A lysine sits midway along a leucine-lined helix of the target, a lone positive charge in an otherwise greasy stretch, and any binder that covers this helix has to deal with it. The target is an EthD protein from Hyphomicrobiales, possibly one domain of a longer protein. The binder is a nanobody, and both chains are numbered sequentially from their first residue as shown.

Target sequence: MIVRMAFFRGTIHPGHEQAFEAFVLERLKPMWLRFPGLRDLSIQFERARDDGAPPIPLVLSMRFDDWGALQHALADPIRMESRAVTAELLTLFDGKVEHHVFEA

Starting binder sequence: QVQLVESGGGLVQAGGSLRLSCAASGSIYYIEMMGWYRQAPGKERELVAAITHSGDINYADSVKGRFTISRDNAKNTVYLQMNSLKPEDTAVYYCNFADERRSRNVLRFRSYWGKGTPVTVSS

Modelled complex:
Amino acid sequence: MIVRMAFFRGTIHPGHEQAFEAFVLERLKPMWLRFPGLRDLSIQFERARDDGAPPIPLVLSMRFDDWGALQHALADPIRMESRAVTAELLTLFDGKVEHHVFEA
Amino acid sequence: QVQLVESGGGLVQAGGSLRLSCAASGSIYYIEMMGWYRQAPGKERELVAAITHSGDINYADSVKGRFTISRDNAKNTVYLQMNSLKPEDTAVYYCNFADERRSRNVLRFRSYWGKGTPVTVSS
Repeated sequence: MIVRMAFFRGTIHPGHEQAFEAFVLERLKPMWLRFPGLRDLSIQFERARDDGAPPIPLVLSMRFDDWGALQHALADPIRMESRAVTAELLTLFDGKVEHHVFEA
Repeated sequence: QVQLVESGGGLVQAGGSLRLSCAASGSIYYIEMMGWYRQAPGKERELVAAITHSGDINYADSVKGRFTISRDNAKNTVYLQMNSLKPEDTAVYYCNFADERRSRNVLRFRSYWGKGTPVTVSS
């Protein structure tokens, strides 16, 4: 099984934490659920981190059956549509979105 | 274990109509989204229609105005009314349910997929 994780590494603009989370749940979640072949989605908001650890306020994980299923999902128009909506979210955020693919 | 069972597929002449249904059985917690996808021979699986728990609906452009998604939440069932069918609509149609498992700071969704129901539209 293959898991693709997106790490939102950085800081949500002060005072915009609730707006950031609401945007994720109301705008992006429905789009992520439409990725073809998706088996599982998890959306995690950071509760705490060790001293000195860089902040990661959001991690999302998508599970697929195999590498081919992941490549098919990434080729679907929903990926680019969700990237456009993510750009709106990032106006509340100082940082980067980093993707990693894991064997699971 | 959740199982999705599609029905209503078959052979129909161009211009005709079909109604697909998909019922979920097993341990469902909270259905956030129901949808229909299709895969034609030699093509990738694509979204046809999806409906969220709140009632928001998305259609593929190729089916807007011809297909209508609806649901019966009491029966954990999703429907696809397909009118004005074209040969290009020929595909295997798959239903999909996203079941939400909530916790405090973690939202988890398990997606279930049906085995598919073939639809053939003859010219």

The lysine is K29 of the target. It shares its helix with L25, P30, L33 and R34, and a neighboring strand runs from R39 to F45. In the starting design, binder E32 (CDR1) forms a salt bridge with K29, and binder M33 packs against P30, L33 and R34. The binder's CDR3 lies along the strand: L107, F109 and S111 make backbone-to-backbone hydrogen bonds with target I43, L41 and R39, and R110 forms a salt bridge with D40. Framework residues Y37, E44, R45 and W113 add contacts around R34, P36 to R39, and H72.

All structures and effects described here are computed by a structure prediction model, and no experiment confirms them. Each mutant is compared with the best design so far, which at first is the starting design.

The first mutant carries two CDR3 edits, R to Y at position 108 and F to G at position 109. Binding to the target is examined, and the predicted result is a large loss relative to the best design so far, which stands. Before the edits, F109 packs on K29, L33 and L41, while R108 only grazes L41 and S42. Afterward the model finds no dependable placement for either residue. Glycine has no side chain to fill the space of a phenylalanine, which probably contributes, though the two edits are not separated.

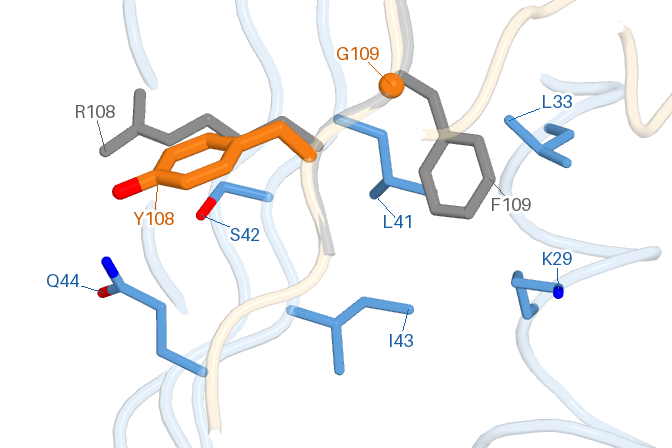
Close-up of R to Y at position 108 and F to G at position 109, with the old side chains in gray, the new ones in orange and target residues including K29, L33 and L41 in blue. Only one of the repeated predictions is pictured each time, with dashes for its possible hydrogen bonds; the text counts only contacts that most of the models share.

The next mutant combines T to D at position 52 in CDR2 with L to Y at position 107 in CDR3. With these edits, the predicted association with the target plainly improves, and both are carried forward. L107 packs on L25 alone; Y107 packs on L25, I43 and F45 and keeps the backbone pairing with I43. Position 52 has no steady contact before or after. Elsewhere, M33 loses its packing on R34 and N58 its hydrogen bond to R34. The larger aromatic side chain likely accounts for the added packing, but the gain belongs to the pair.

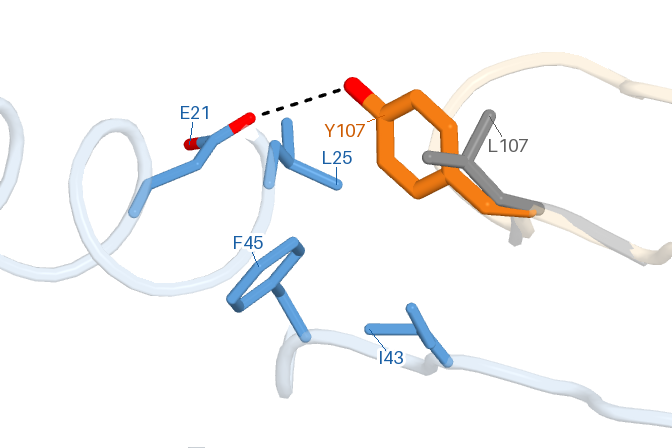
Close-up of L to Y at position 107, with target residues E21, L25, I43 and F45.

Two neighboring CDR3 edits follow, Y to V at position 107 and R to A at position 108. This mutant vs. the best design so far: much weaker, by prediction, so neither edit is kept. Y107 had packed on L25, I43 and F45, and R108 on S42. With both side chains cut down, the model no longer places this stretch with confidence. The loss of side-chain size is a plausible cause, shared between the edits.

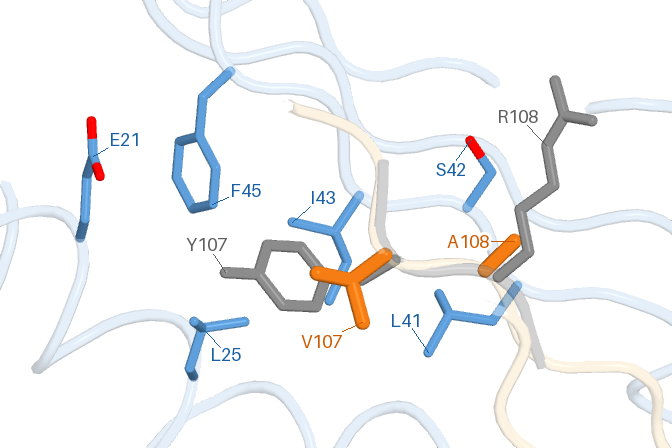
Close-up of Y to V at position 107 and R to A at position 108, with target residues including L25, S42, I43 and F45.

Another CDR3 mutant has V to I at position 106 and R to D at position 108. Predicted affinity turns out lower, and the best design so far is unchanged. I106 packs on Q44 just as V106 does, and D108 replaces packing on S42 with a hydrogen bond to it. These contacts do not explain the loss. The switch from positive to negative charge at position 108 may matter, but the mutant cannot show it alone.

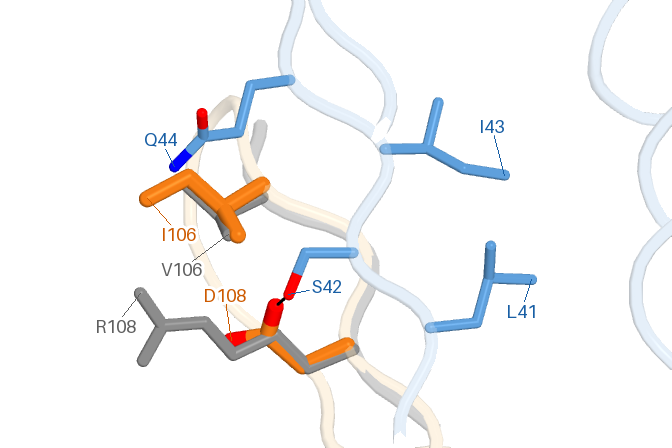
Close-up of V to I at position 106 and R to D at position 108, with target residues L41, S42, I43 and Q44.

A single edit, Y to V at position 107, is examined next for binding to the target, and the predicted result is a loss relative to the best design so far, which stays in place. V107 keeps the backbone hydrogen bonding with I43 but gives up the packing on L25, I43 and F45. Because nothing else changes, the loss can be assigned to this position: valine is probably too small to cover what tyrosine covers.

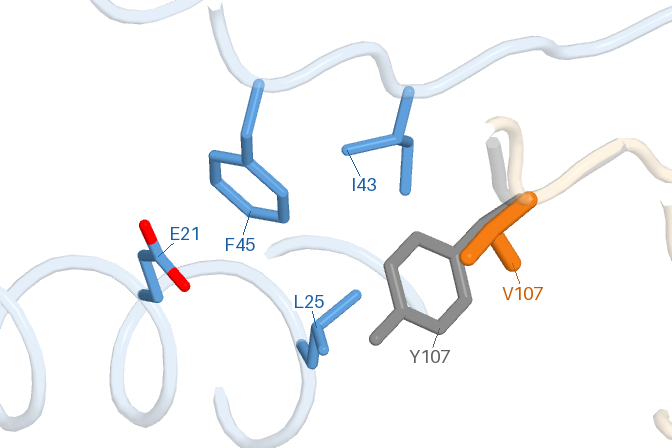
Close-up of Y to V at position 107, with target residues E21, L25, I43 and F45.

The following mutant pairs M to G at position 33 in CDR1 with D to E at position 52 in CDR2. With these edits, the modelled association with the target deteriorates, and they are set aside. M33 packs on L33 of the target; G33 touches nothing steadily. E52, by contrast, gains packing on P30 and a salt bridge with R34, and S111 gains a hydrogen bond to the backbone of L38. The new contacts do not offset the loss, perhaps because glycine removes a hydrophobic side chain from a hydrophobic patch.

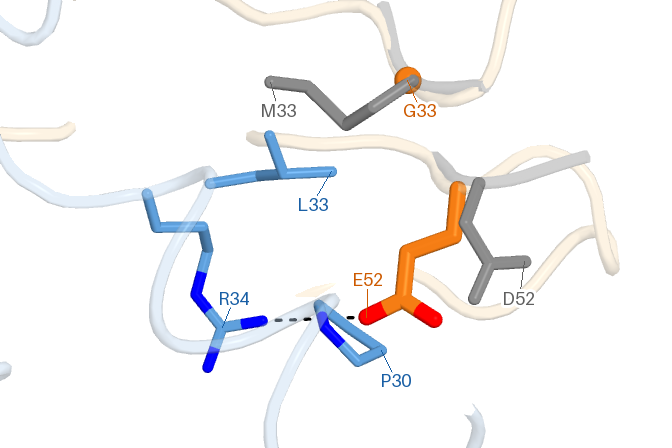
Close-up of M to G at position 33 and D to E at position 52, with target residues P30, L33 and R34.

Two CDR3 positions change in the next mutant, V to Q at position 106 and S to E at position 111. The mutant vs. the best design so far: predicted to be much weaker, and not adopted. V106 had packed on Q44, while S111 had packed on R39 and paired with it through the backbone. Neither new residue is placed reliably, so the contacts offer no explanation of which edit does the damage.

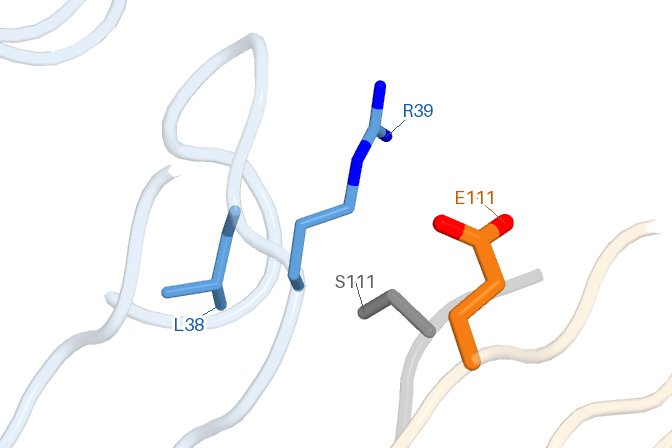
Close-up of S to E at position 111, with target residues L38 and R39.

D to S at position 52 is then combined with Y to Q at position 107. Predicted affinity following these edits turns out far lower, and the best design so far remains. Residue 52 again makes no steady contact in either form. Q107 holds on to L25 and to the backbone pairing with I43 but loses its packing on I43 and F45. A polar amide is likely a poor substitute for an aromatic ring here.

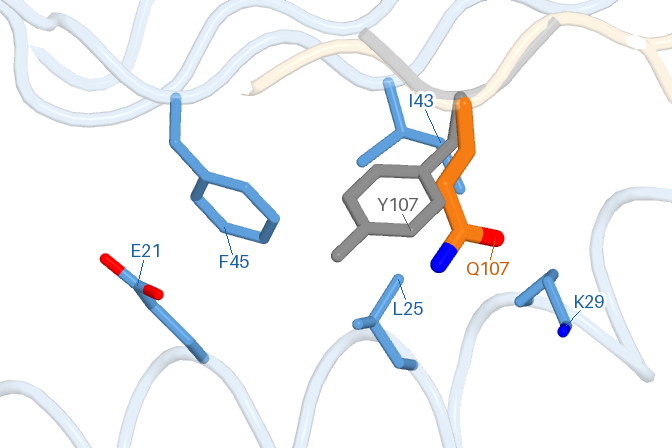
Close-up of Y to Q at position 107, with target residues including L25, K29, I43 and F45.

The next mutant has Y to R at position 107 and S to T at position 111. Its binding to the target is predicted to show a large loss relative to the best design so far, which is retained. R107 still packs on L25 and pairs with the backbone of I43, but it leaves I43 and F45 otherwise uncovered and brings a positive charge close to K29. T111 actually gains contacts with L38, M33 gains P30, and R108 gains D40. Repulsion between like charges may outweigh these additions.

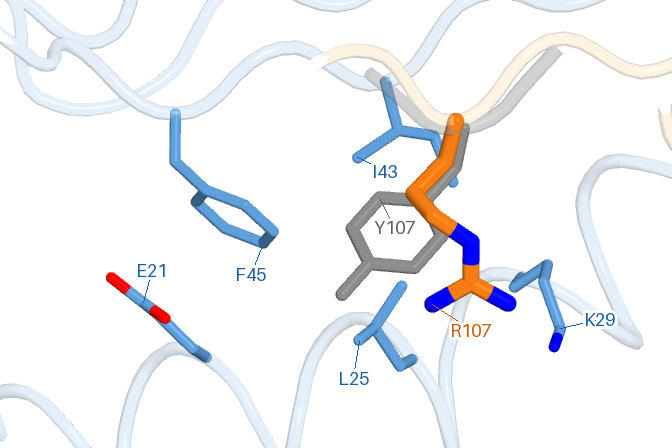
Close-up of Y to R at position 107, with target residues including L25, K29, I43 and F45.

In CDR1, a single edit changes E to L at position 32. With it, the predicted association with the target deteriorates severely, and E32 is kept. E32 packs on K29 and L33 and forms the salt bridge with K29. The model cannot settle on a placement for L32. Leucine has no charge to pair with the lysine, which is the likeliest reason, and no second edit clouds the result.

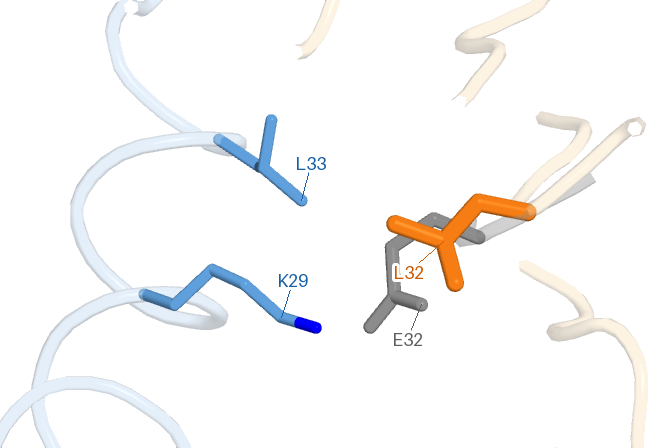
Close-up of E to L at position 32, with target residues K29 and L33.

Two more CDR3 edits come together, R to G at position 104 and N to W at position 105. The mutant vs. the best design so far: stronger, by prediction, and both edits are carried forward. Position 104 has no steady contact in either form. N105 only brushes I43, Q44, F45 and R47, whereas W105 packs firmly on R47. The large aromatic side chain probably offers the arginine more surface, although any share due to G104 is unknown.

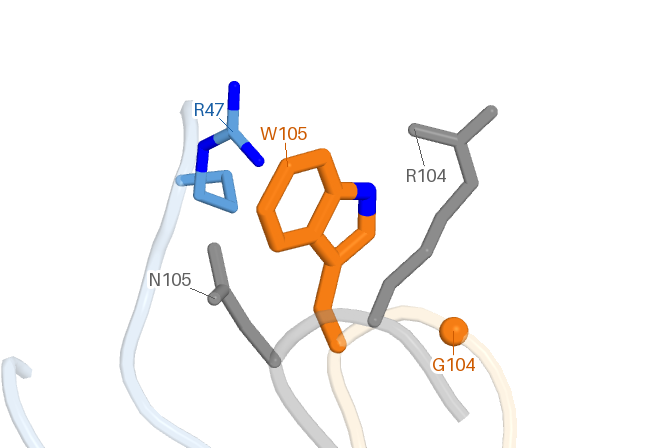
Close-up of R to G at position 104 and N to W at position 105, with target residue R47.

S to I at position 111 is made alone. Predicted affinity following this edit turns out higher, and I111 joins the best design so far. S111 packs on R39; I111 packs on L38, R39 and D40 and keeps the backbone pairing with R39. M33 also regains packing on P30 and R34. The larger hydrophobic side chain likely explains the broader contact.

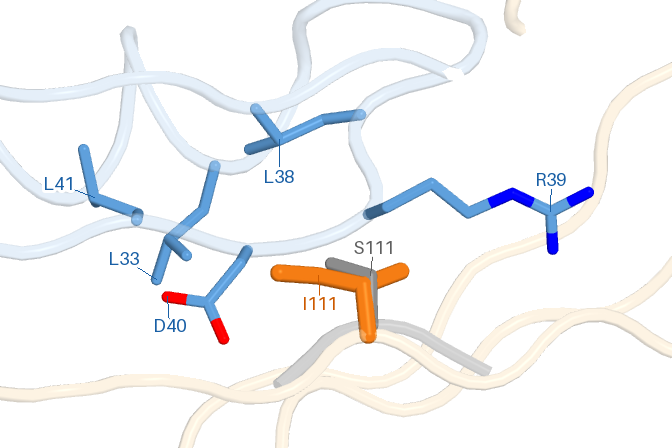
Close-up of S to I at position 111, with target residues including L38, R39 and D40.

Next come Y to L at position 107 and R to Y at position 110. Binding to the target is examined, and the computed result is a loss relative to the best design so far, which stands. L107 packs on I43 and keeps the backbone pairing but drops L25 and F45. At position 110, the arginine sits near the like charge of R63, and Y110 packs on D40 instead. Relief of that charge clash does not rescue the mutant; the lost aromatic packing at position 107 is a plausible reason.

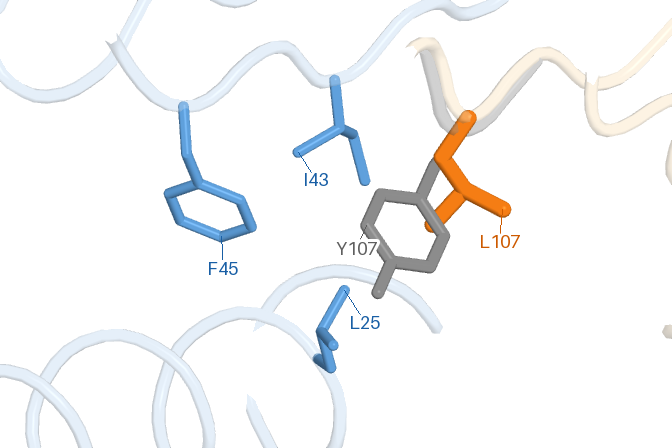
Close-up of Y to L at position 107, with target residues L25, I43 and F45.

M to N at position 33 is paired with S to I at position 103. With these edits, the predicted association with the target deteriorates greatly, and neither is kept. M33 packs on P30, L33 and R34; N33 reaches only L33. Position 103 makes no steady contact before or after. Asparagine is smaller and more polar than methionine, which probably suits this patch less well.

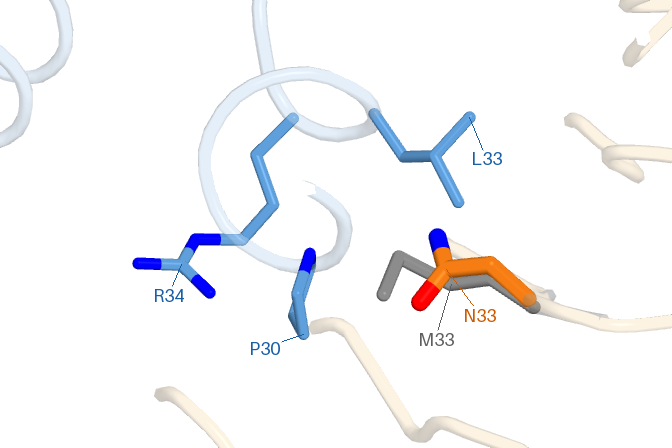
Close-up of M to N at position 33, with target residues P30, L33 and R34.

The next pair is W to K at position 105 and R to T at position 110. The mutant vs. the best design so far: roughly equivalent, by prediction, so the existing design is retained. K105 gives up R47 but forms a salt bridge with E21, packs on F45 and pairs with its backbone. T110 only skims R39 and D40. The new contacts of K105 may compensate for the lost tryptophan packing.

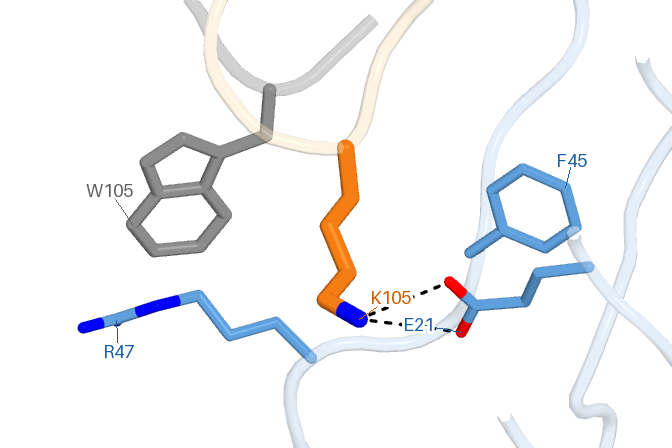
Close-up of W to K at position 105, with target residues E21, F45 and R47.

R to F at position 108 and R to G at position 110 follow. Predicted affinity turns out far lower, and both arginines stay. F108 packs on D40 and S42, more than R108 does, and G110 only skims R39 and D40. Contacts alone do not explain so large a drop; the removal of two positive charges near D40 is one possibility.

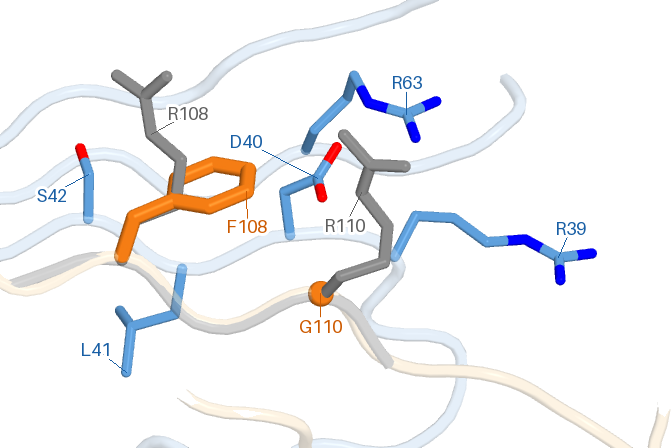
Close-up of R to F at position 108 and R to G at position 110, with target residues including D40, S42 and R63.

A further mutant has R to M at position 108 and I to E at position 111. Binding to the target is examined, and the predicted result is a large loss relative to the best design so far, which is unchanged. M108 exchanges packing on D40 for passing contact with L41 and S42. E111 keeps L38, R39 and the backbone pairing but loses D40. Placing a negative charge near D40 while removing a positive one is probably unfavorable.

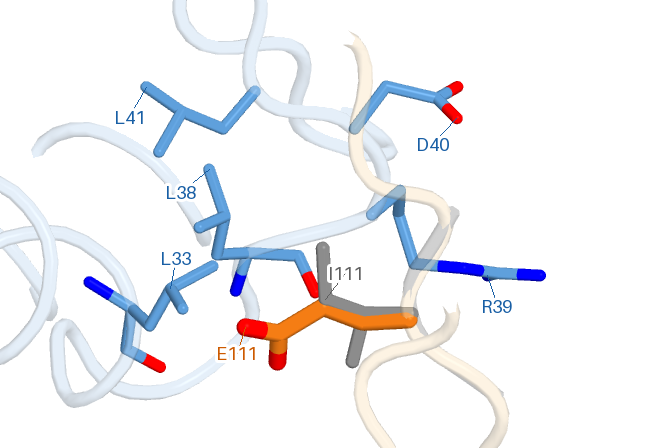
Close-up of I to E at position 111, with target residues including L38, R39 and D40.

The overall best is therefore the design with D52, Y107, G104, W105 and I111, predicted to be far stronger than the starting design.

Final binder sequence: QVQLVESGGGLVQAGGSLRLSCAASGSIYYIEMMGWYRQAPGKERELVAAIDHSGDINYADSVKGRFTISRDNAKNTVYLQMNSLKPEDTAVYYCNFADERRSGWVYRFRIYWGKGTPVTVSS

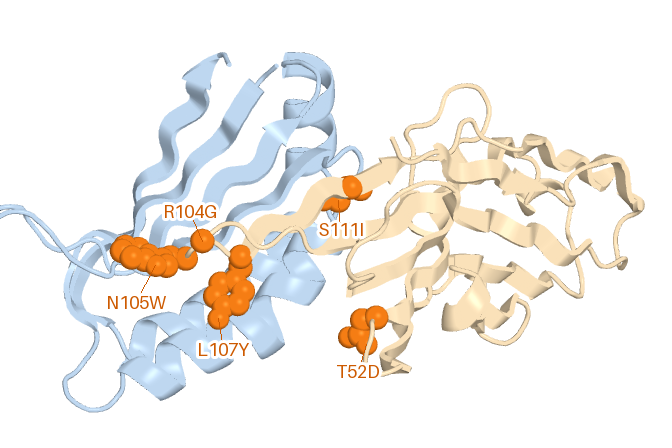
The whole final complex, with the target in pale blue, the binder in pale orange and the side chains that differ from the start as orange spheres.

The predictions favor a binder that answers K29 with an acid: E32 does this, and its replacement by leucine alone is very costly. Beside it, position 33 appears to want a sizable hydrophobic side chain over P30, L33 and R34, though both M33 replacements are tested with other edits. Position 107 wants an aromatic residue over L25 and F45. Valine alone is worse there, and glutamine, arginine and leucine all accompany losses. Position 111 favors isoleucine beside L38, R39 and D40, and glutamate is best avoided. At position 105, tryptophan against R47 is favored, with lysine toward E21 a possible alternative. R108 is best left as arginine near D40, since every mutant that replaces it is weaker, always alongside a second edit. F109 probably needs its bulk on K29, L33 and L41, but its only test is also a paired one. Position 110 looks more tolerant, as threonine there accompanies an equivalent result. Backbone pairing along the target strand is a shared foundation, but the weaker mutants that retain it suggest that it is not sufficient without the right side chains.